# Mutations in a nanobody directed at a Pseudomonas carrier protein

The target is a carrier domain-containing protein from Pseudomonas.

Target sequence: MIKSLVAGISLGGRVVGGGSRLVEDLYIDSMNLVELVLEVNNAFGVELSEDEVGEWRTVQDIFDSLVRDV

Starting nanobody (VHH), numbered sequentially along the chain: QVQLVESGGGVVQPGRSLRLSCAASGFTDNIVMIGWYRQAPGKQRELVASILLRKGTINYADSVKGRFTISRDNSKNTMYLQMNSLKPEDTAVYYCATIDPDADEGDFIDHWGQGTQVTVSS

Predicted complex (target, then binder):
Amino acid sequence: MIKSLVAGISLGGRVVGGGSRLVEDLYIDSMNLVELVLEVNNAFGVELSEDEVGEWRTVQDIFDSLVRDV
Amino acid sequence: QVQLVESGGGVVQPGRSLRLSCAASGFTDNIVMIGWYRQAPGKQRELVASILLRKGTINYADSVKGRFTISRDNSKNTMYLQMNSLKPEDTAVYYCATIDPDADEGDFIDHWGQGTQVTVSS
Repeated sequence: MIKSLVAGISLGGRVVGGGSRLVEDLYIDSMNLVELVLEVNNAFGVELSEDEVGEWRTVQDIFDSLVRDV
Repeated sequence: QVQLVESGGGVVQPGRSLRLSCAASGFTDNIVMIGWYRQAPGKQRELVASILLRKGTINYADSVKGRFTISRDNSKNTMYLQMNSLKPEDTAVYYCATIDPDADEGDFIDHWGQGTQVTVSS
């Protein structure tokens, strides 16, 4: 789920892994990040905090946030 | 392997009720979420109602609050969506789904049924 959502925000054709860096590897800018957070919240029925989202550097960090909230 | 089968869809008039059922088998002990999603023609699939199993939290989309109720039976093999006061806007294919963590991949695995059509029209 997470990897598919991230791939939909990033440019297609990139392999998304847990270690993929959101900015440096996937080129996710601040507008893309807002969109990504909305898609994650809607897919999992959660509301992630700004503090958690502000700490995200990699795809793994998104998983770690969701594991705490589900 | 997880298998999900929806039933209970149909064509109904506005203001009427339907009850959807989801028969589930092949569950792992690791399921963290069960839910109902819907997809209307030309729209993205949206979450309608969910239960977060570890916390017991129940969520509803704003458009269905007060009209729809998600539940599951005591055996945990069947979940339901009671849909009251149906509107034409509720017309969609309804899917039940489960989500389990896959810690080795750092992701979640989603499992879906085939869907059941709900049509609300006069």

All structures and effects on binding described here are computed predictions, not measurements.

## 1. D107W

The first candidate puts tryptophan in place of the binder's D107, a CDR3 residue that lies against target M1, I2 and K3 and hydrogen-bonds to their backbone. Under D107W, predicted affinity for the target drops steeply, and no reliable binding geometry emerges. A bulky indole probably cannot replace a small carboxylate that accepts backbone hydrogen bonds. The starting design remains the template, the best design so far, on which the next candidate is built.

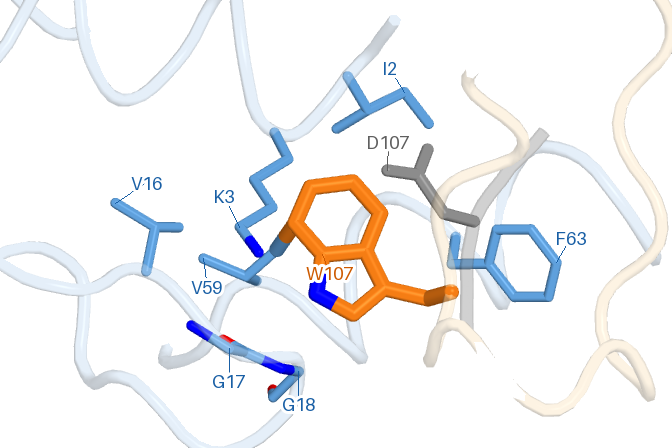
D107W near target I2, K3 and F63, with the old side chain gray, the new one orange and target residues blue. The close-ups each come from a single predicted structure, whose polar contacts are dashed; a bond that most other predictions lack is treated as absent in the text.

## 2. E105D

In CDR3, E105 makes a salt bridge and a backbone hydrogen bond with target K3. In mutant E105D, predicted binding is essentially preserved. Aspartate keeps both interactions, which suggests that either acid is long enough. The template keeps glutamate.

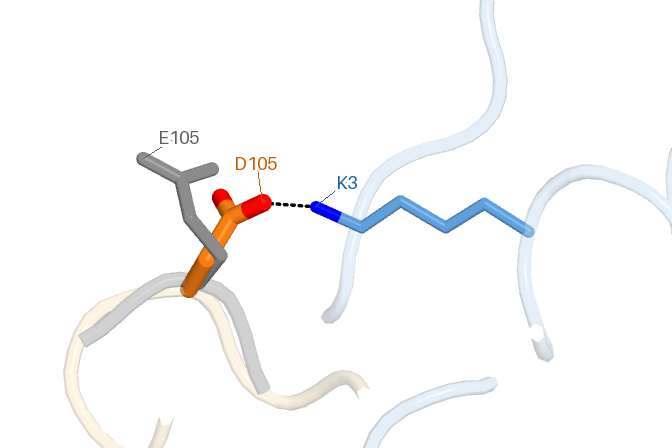
E105D beside target K3.

## 3. R54S

R54, in CDR2, rests against target V70. The R54S variant is expected to bind far less tightly than the template and is set aside. It cannot be placed on the target with confidence, so the cause is uncertain, although serine may be too small to support this loop.

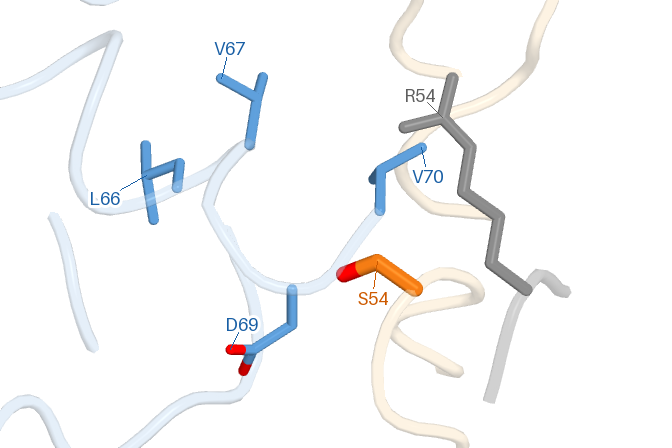
R54S with target L66, V67, D69 and V70.

## 4. V32W

V32, in CDR1, also contacts target V70. From what the model says, V32W likely has little effect on binding. Tryptophan additionally reaches target F44 and L66, but binder K55 and F108 lose contacts near the target's C-terminus. Gains and losses may cancel, and valine stays.

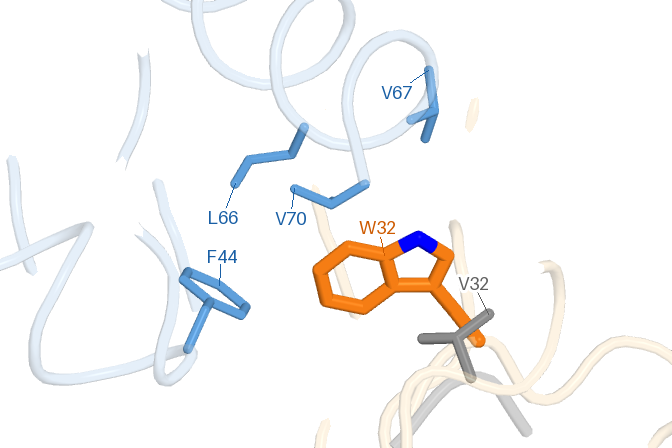
V32W among target F44, L66, V67 and V70.

## 5. M33Q

The neighbouring binder residue, M33, lies against target F44. Assuming the binder acquires M33Q, the complex is predicted to be more stable. Glutamine hydrogen-bonds to the backbone of F44, so its amide probably satisfies a polar group that methionine only covers. M33Q enters the template.

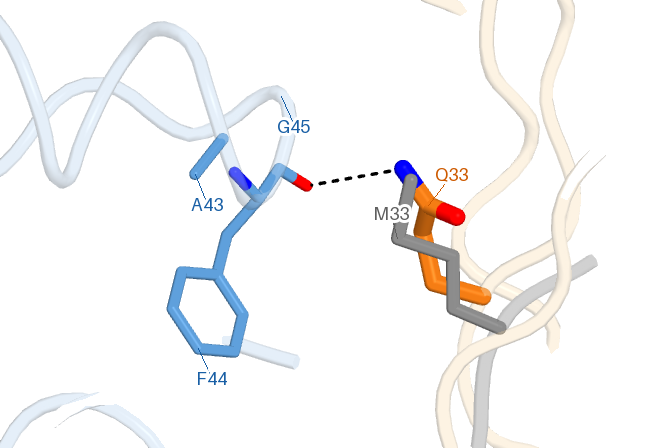
M33Q with target A43, F44 and G45.

## 6. G106R

G106, in CDR3, only grazes target F63. Under G106R, computed affinity goes up. Arginine lies along Q60 and F63 on a target helix, plausibly covering surface that glycine cannot reach. The template now carries M33Q and G106R.

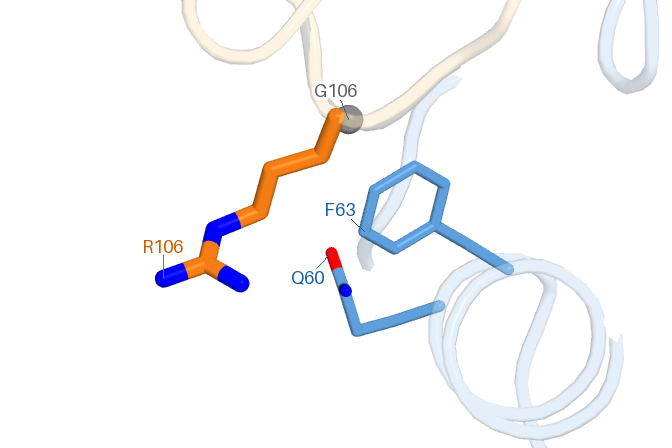
G106R beside target Q60 and F63.

## 7. K55A and R106K

In the template, K55 of CDR2 hydrogen-bonds to the backbone of target R68, while R106 contacts target Q60 and F63. In mutant K55A/R106K, predicted binding is diminished. A55 forms a main-chain hydrogen bond with target V70, and K106 only brushes target K3, Q60 and F63. Looser packing may contribute, but the two mutations cannot be separated, and neither is kept.

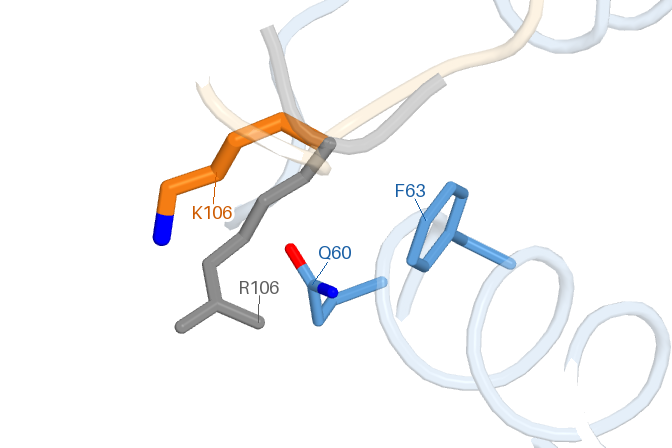
R106K with target Q60 and F63.

## 8. A103Y and I109D

Within CDR3, A103 has no persistent target contact, and I109 just reaches target M1. The A103Y/I109D variant is expected to bind more tightly than the template. Y103 settles against target F63, D109 remains marginal, and binder K55 gains a hydrogen bond to the backbone of target D69. Aromatic packing is a plausible explanation, although neither mutation is tested alone. Both join the template.

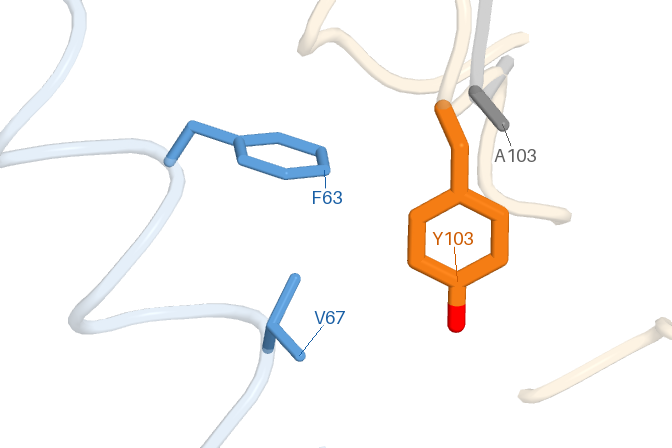
A103Y near target F63 and V67.

## 9. N59T

N59, in CDR2, makes only glancing contact with target G45 and V46. According to the model, N59T likely leaves binding much as it is. Threonine hydrogen-bonds to the G45 backbone, but this may merely replace a bond to water. The template retains asparagine.

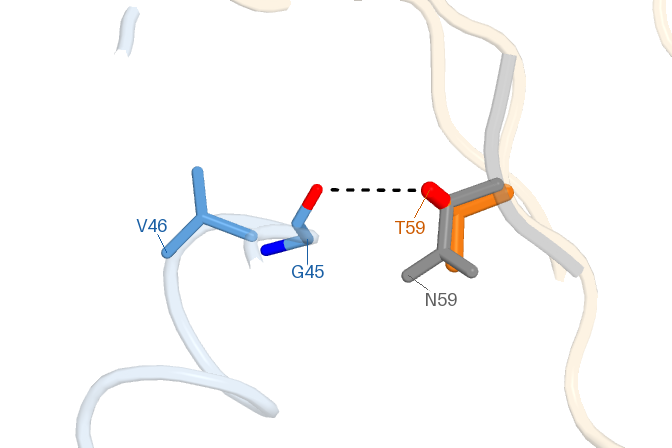
N59T beside target G45 and V46.

## 10. N59R and D110Y

This candidate changes binder N59, near target G45 and V46, together with D110, a CDR3 residue touching target M1. Assuming the binder acquires N59R and D110Y, the modelled complex will be far less stable. R59 and Y110 hydrogen-bond to the target backbone at G45 and A43, respectively, yet binder Q33, L47 and R54 lose contacts with target F44, N42 and V70. The larger side chains may disturb the existing fit, and the pair is dropped.

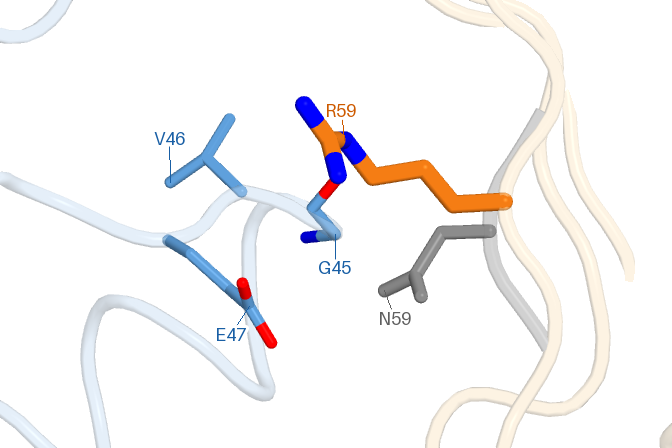
N59R with target G45, V46 and E47.

## 11. R54D and D107A

Binder R54 leans on target V70, and D107 holds the backbone of target M1, I2 and K3. Under R54D and D107A, predicted affinity falls sharply, and no dependable complex is obtained. Alanine cannot supply the aspartate's hydrogen bonds, but both positions are already sensitive to single mutations, so either could be responsible. The template is unchanged.

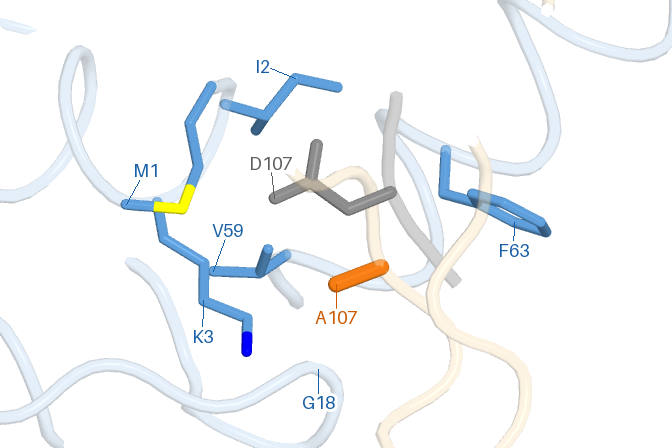
D107A near target M1, I2, K3 and F63.

## 12. R54Y

Here binder R54, which contacts target V70, is changed alone. In mutant R54Y, computed binding is about preserved. Tyrosine makes no lasting target contact, while binder K55 comes to rest on target D69. The arginine's contact thus seems dispensable, and the contrast with serine suggests an indirect role for side-chain bulk. Arginine stays in the template.

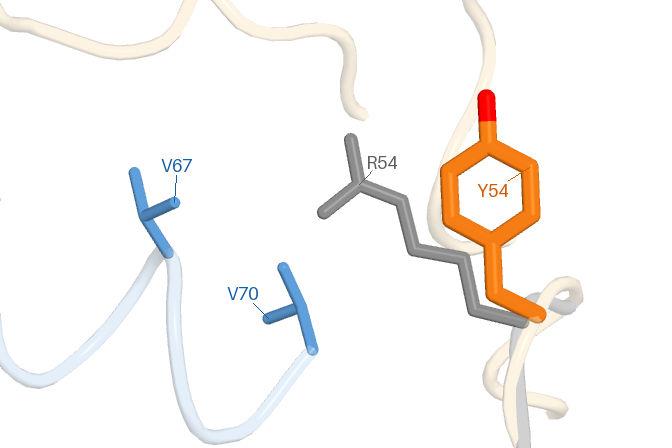
R54Y with target V67 and V70.

## 13. D107S and F108E

Binder D107 bonds to the target's N-terminal backbone. Its neighbour F108 shares a main-chain hydrogen bond with target M1 and nestles among target M1, I2, F44, F63, L66, V67 and V70. The D107S/F108E variant is predicted to bind far less tightly than the template, and its placement is unresolved. Both a charge in this hydrophobic pocket and the loss of the aspartate are probably costly. Neither mutation is adopted.

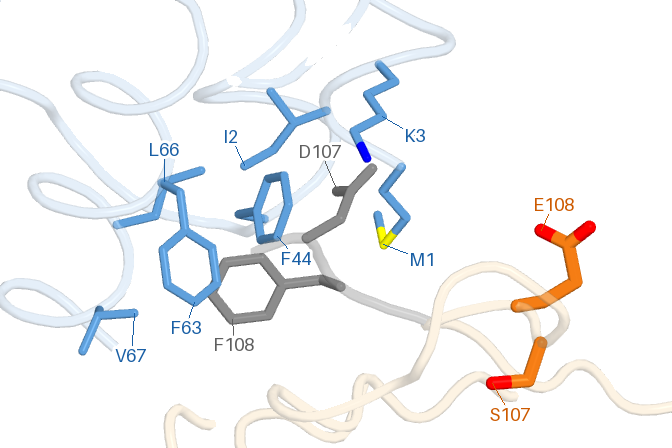
F108E and D107S, laid onto the earlier design's pose, with target M1, I2, K3, F44, F63, L66 and V67.

## 14. K55Y

Binder K55 hydrogen-bonds to the backbone of target D69. From what the model says, K55Y likely has no appreciable effect on binding. Tyrosine finds no stable partner, but binder R54 gains a hydrogen bond to the backbone of target V67, which may compensate. Lysine is retained.

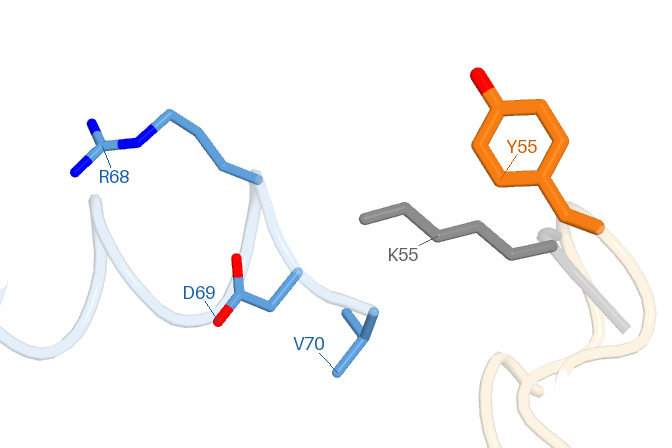
K55Y near target R68, D69 and V70.

## 15. D110Y

Binder D110, which sits against target M1, is now mutated alone. Assuming the binder acquires D110Y, the complex is expected to be much less stable. Tyrosine still touches M1, so the contacts do not explain the loss. This mutation could suffice to account for candidate 10, leaving the effect of N59R unknown. The template keeps aspartate.

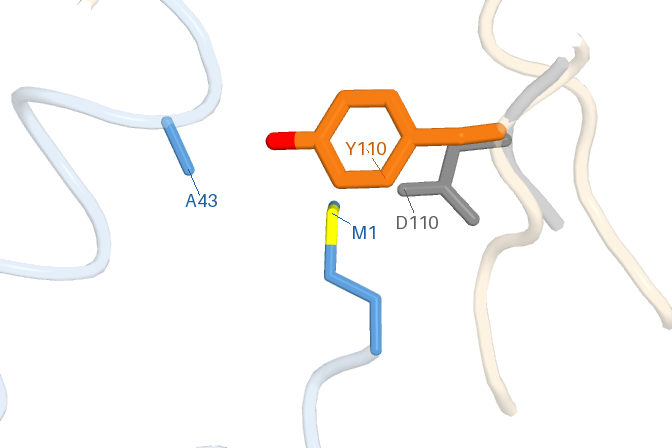
D110Y with target M1 and A43.

## 16. G56D and R106V

G56, in CDR2, makes no consistent target contact. Binder R106 lies on target Q60 and F63 and, in this template, also hydrogen-bonds to Q60 and forms a salt bridge with target D64. Under G56D and R106V, predicted affinity holds steady. D56 remains uninvolved, while V106 contacts target G18, Q60 and F63. Packing may therefore matter more than charge at position 106, although the paired mutation limits that inference. The template stands.

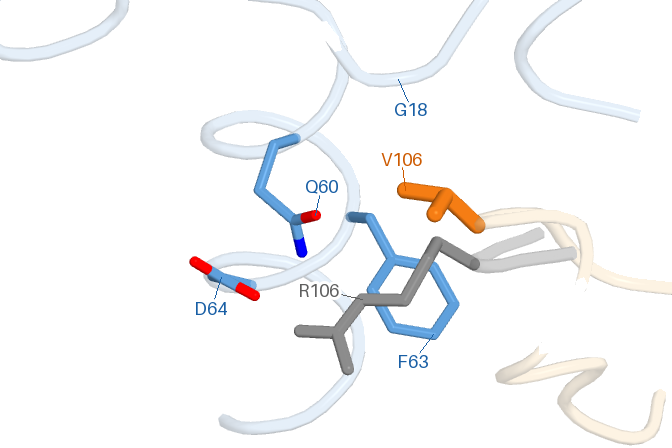
R106V among target G18, Q60, F63 and D64.

## 17. S50N

S50, in CDR2, lightly brushes target G45. In mutant S50N, modelled binding is greatly diminished. Asparagine hydrogen-bonds to the backbone of target F44, binder Q33 loses its own bond there, and the nanobody shifts, parting its V32 and L47 from target V70 and N42. The two amides may compete for the same backbone site. Serine stays.

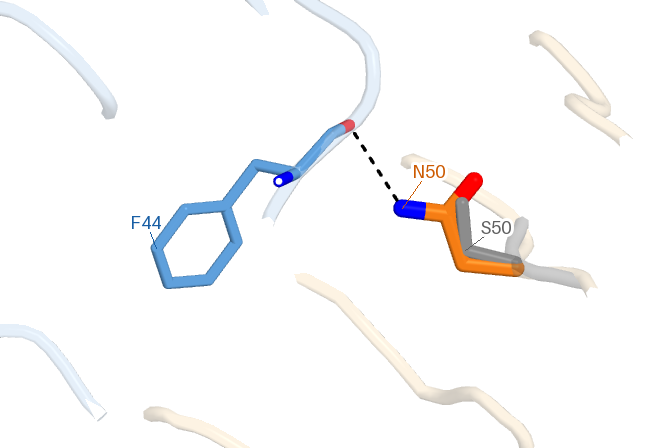
S50N beside target F44, with the old binder laid onto the new pose.

## 18. R106M and D107W

Binder R106 engages target Q60, F63 and D64, while D107 bonds to the target's N-terminal backbone. The R106M/D107W variant is expected to bind much less tightly than the template, and it yields no credible arrangement. Since D107W alone is strongly unfavourable in the starting design, it is the likelier cause. Neither mutation is carried forward.

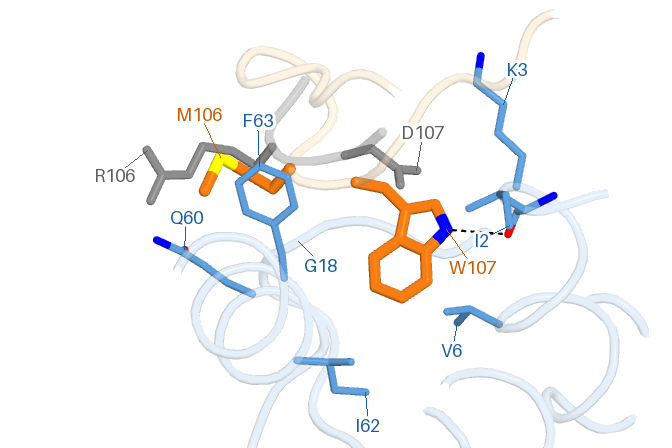
D107W and R106M with target I2, K3, Q60 and F63.

## 19. R54H and F108G

Binder R54 touches target V70, and F108 fills the target's hydrophobic pocket. According to the model, R54H with F108G likely diminishes binding severely, and no well-defined complex results. Glycine would leave the pocket empty, although a contribution from histidine cannot be excluded. The template is retained.

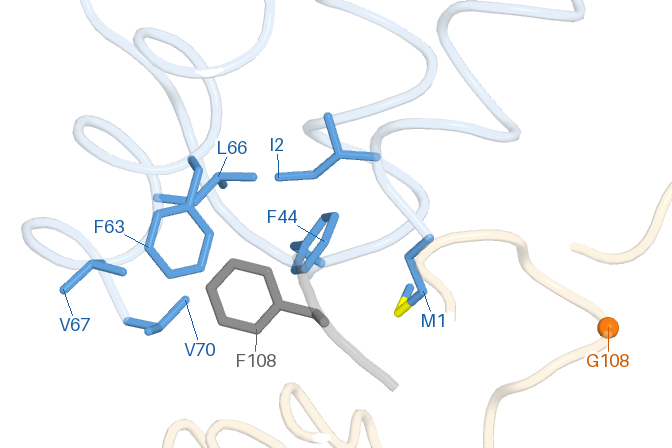
F108G, laid onto the earlier design's pose, with target M1, I2, F44, F63, L66, V67 and V70.

## What the predictions favour

The best design of the series is candidate 8, which carries M33Q, A103Y, G106R and I109D. Its predicted binding is far better than that of the starting nanobody, and its interface is modelled with moderate confidence.

Final sequence: QVQLVESGGGVVQPGRSLRLSCAASGFTDNIVQIGWYRQAPGKQRELVASILLRKGTINYADSVKGRFTISRDNSKNTMYLQMNSLKPEDTAVYYCATIDPDYDERDFDDHWGQGTQVTVSS

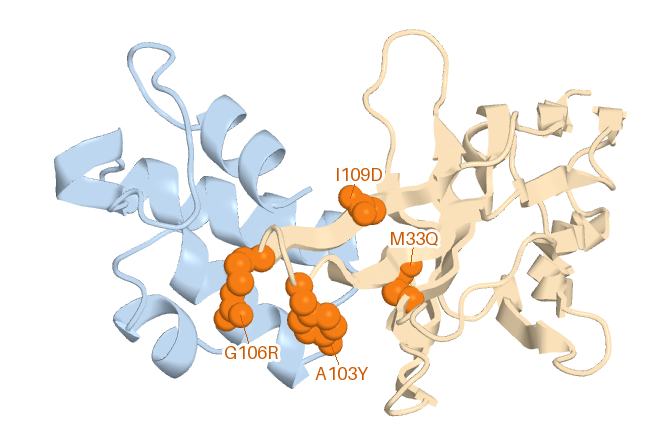
The final complex, with the target pale blue, the binder pale orange and side chains that differ from the start as orange spheres.

The predictions favour an interface centred on CDR3. Binder D107 supplies a compact hydrogen-bond acceptor for the target's N-terminal backbone, and F108 supplies an aromatic ring for the pocket around target I2, F44 and F63, although F108 is only ever mutated alongside another residue. Either acid at binder position 105 pairs with target K3. The helix bearing target Q60 and F63 appears to reward packing, from arginine or perhaps valine at 106 and from tyrosine at 103, whose benefit is not separated from that of I109D.

Outside CDR3, glutamine at binder position 33 is favoured for the backbone of target F44, with a small serine nearby at 50. Position 54 accepts a large residue, arginine or tyrosine, while positions 32, 55 and 59 each tolerate a substitution without gain.

The predictions argue against tryptophan at 107, tyrosine at 110, serine at 54 and asparagine at 50, and probably against charge or loss of the ring at 108. An added hydrogen bond or contact is no guarantee of better predicted binding, particularly when it displaces an existing one.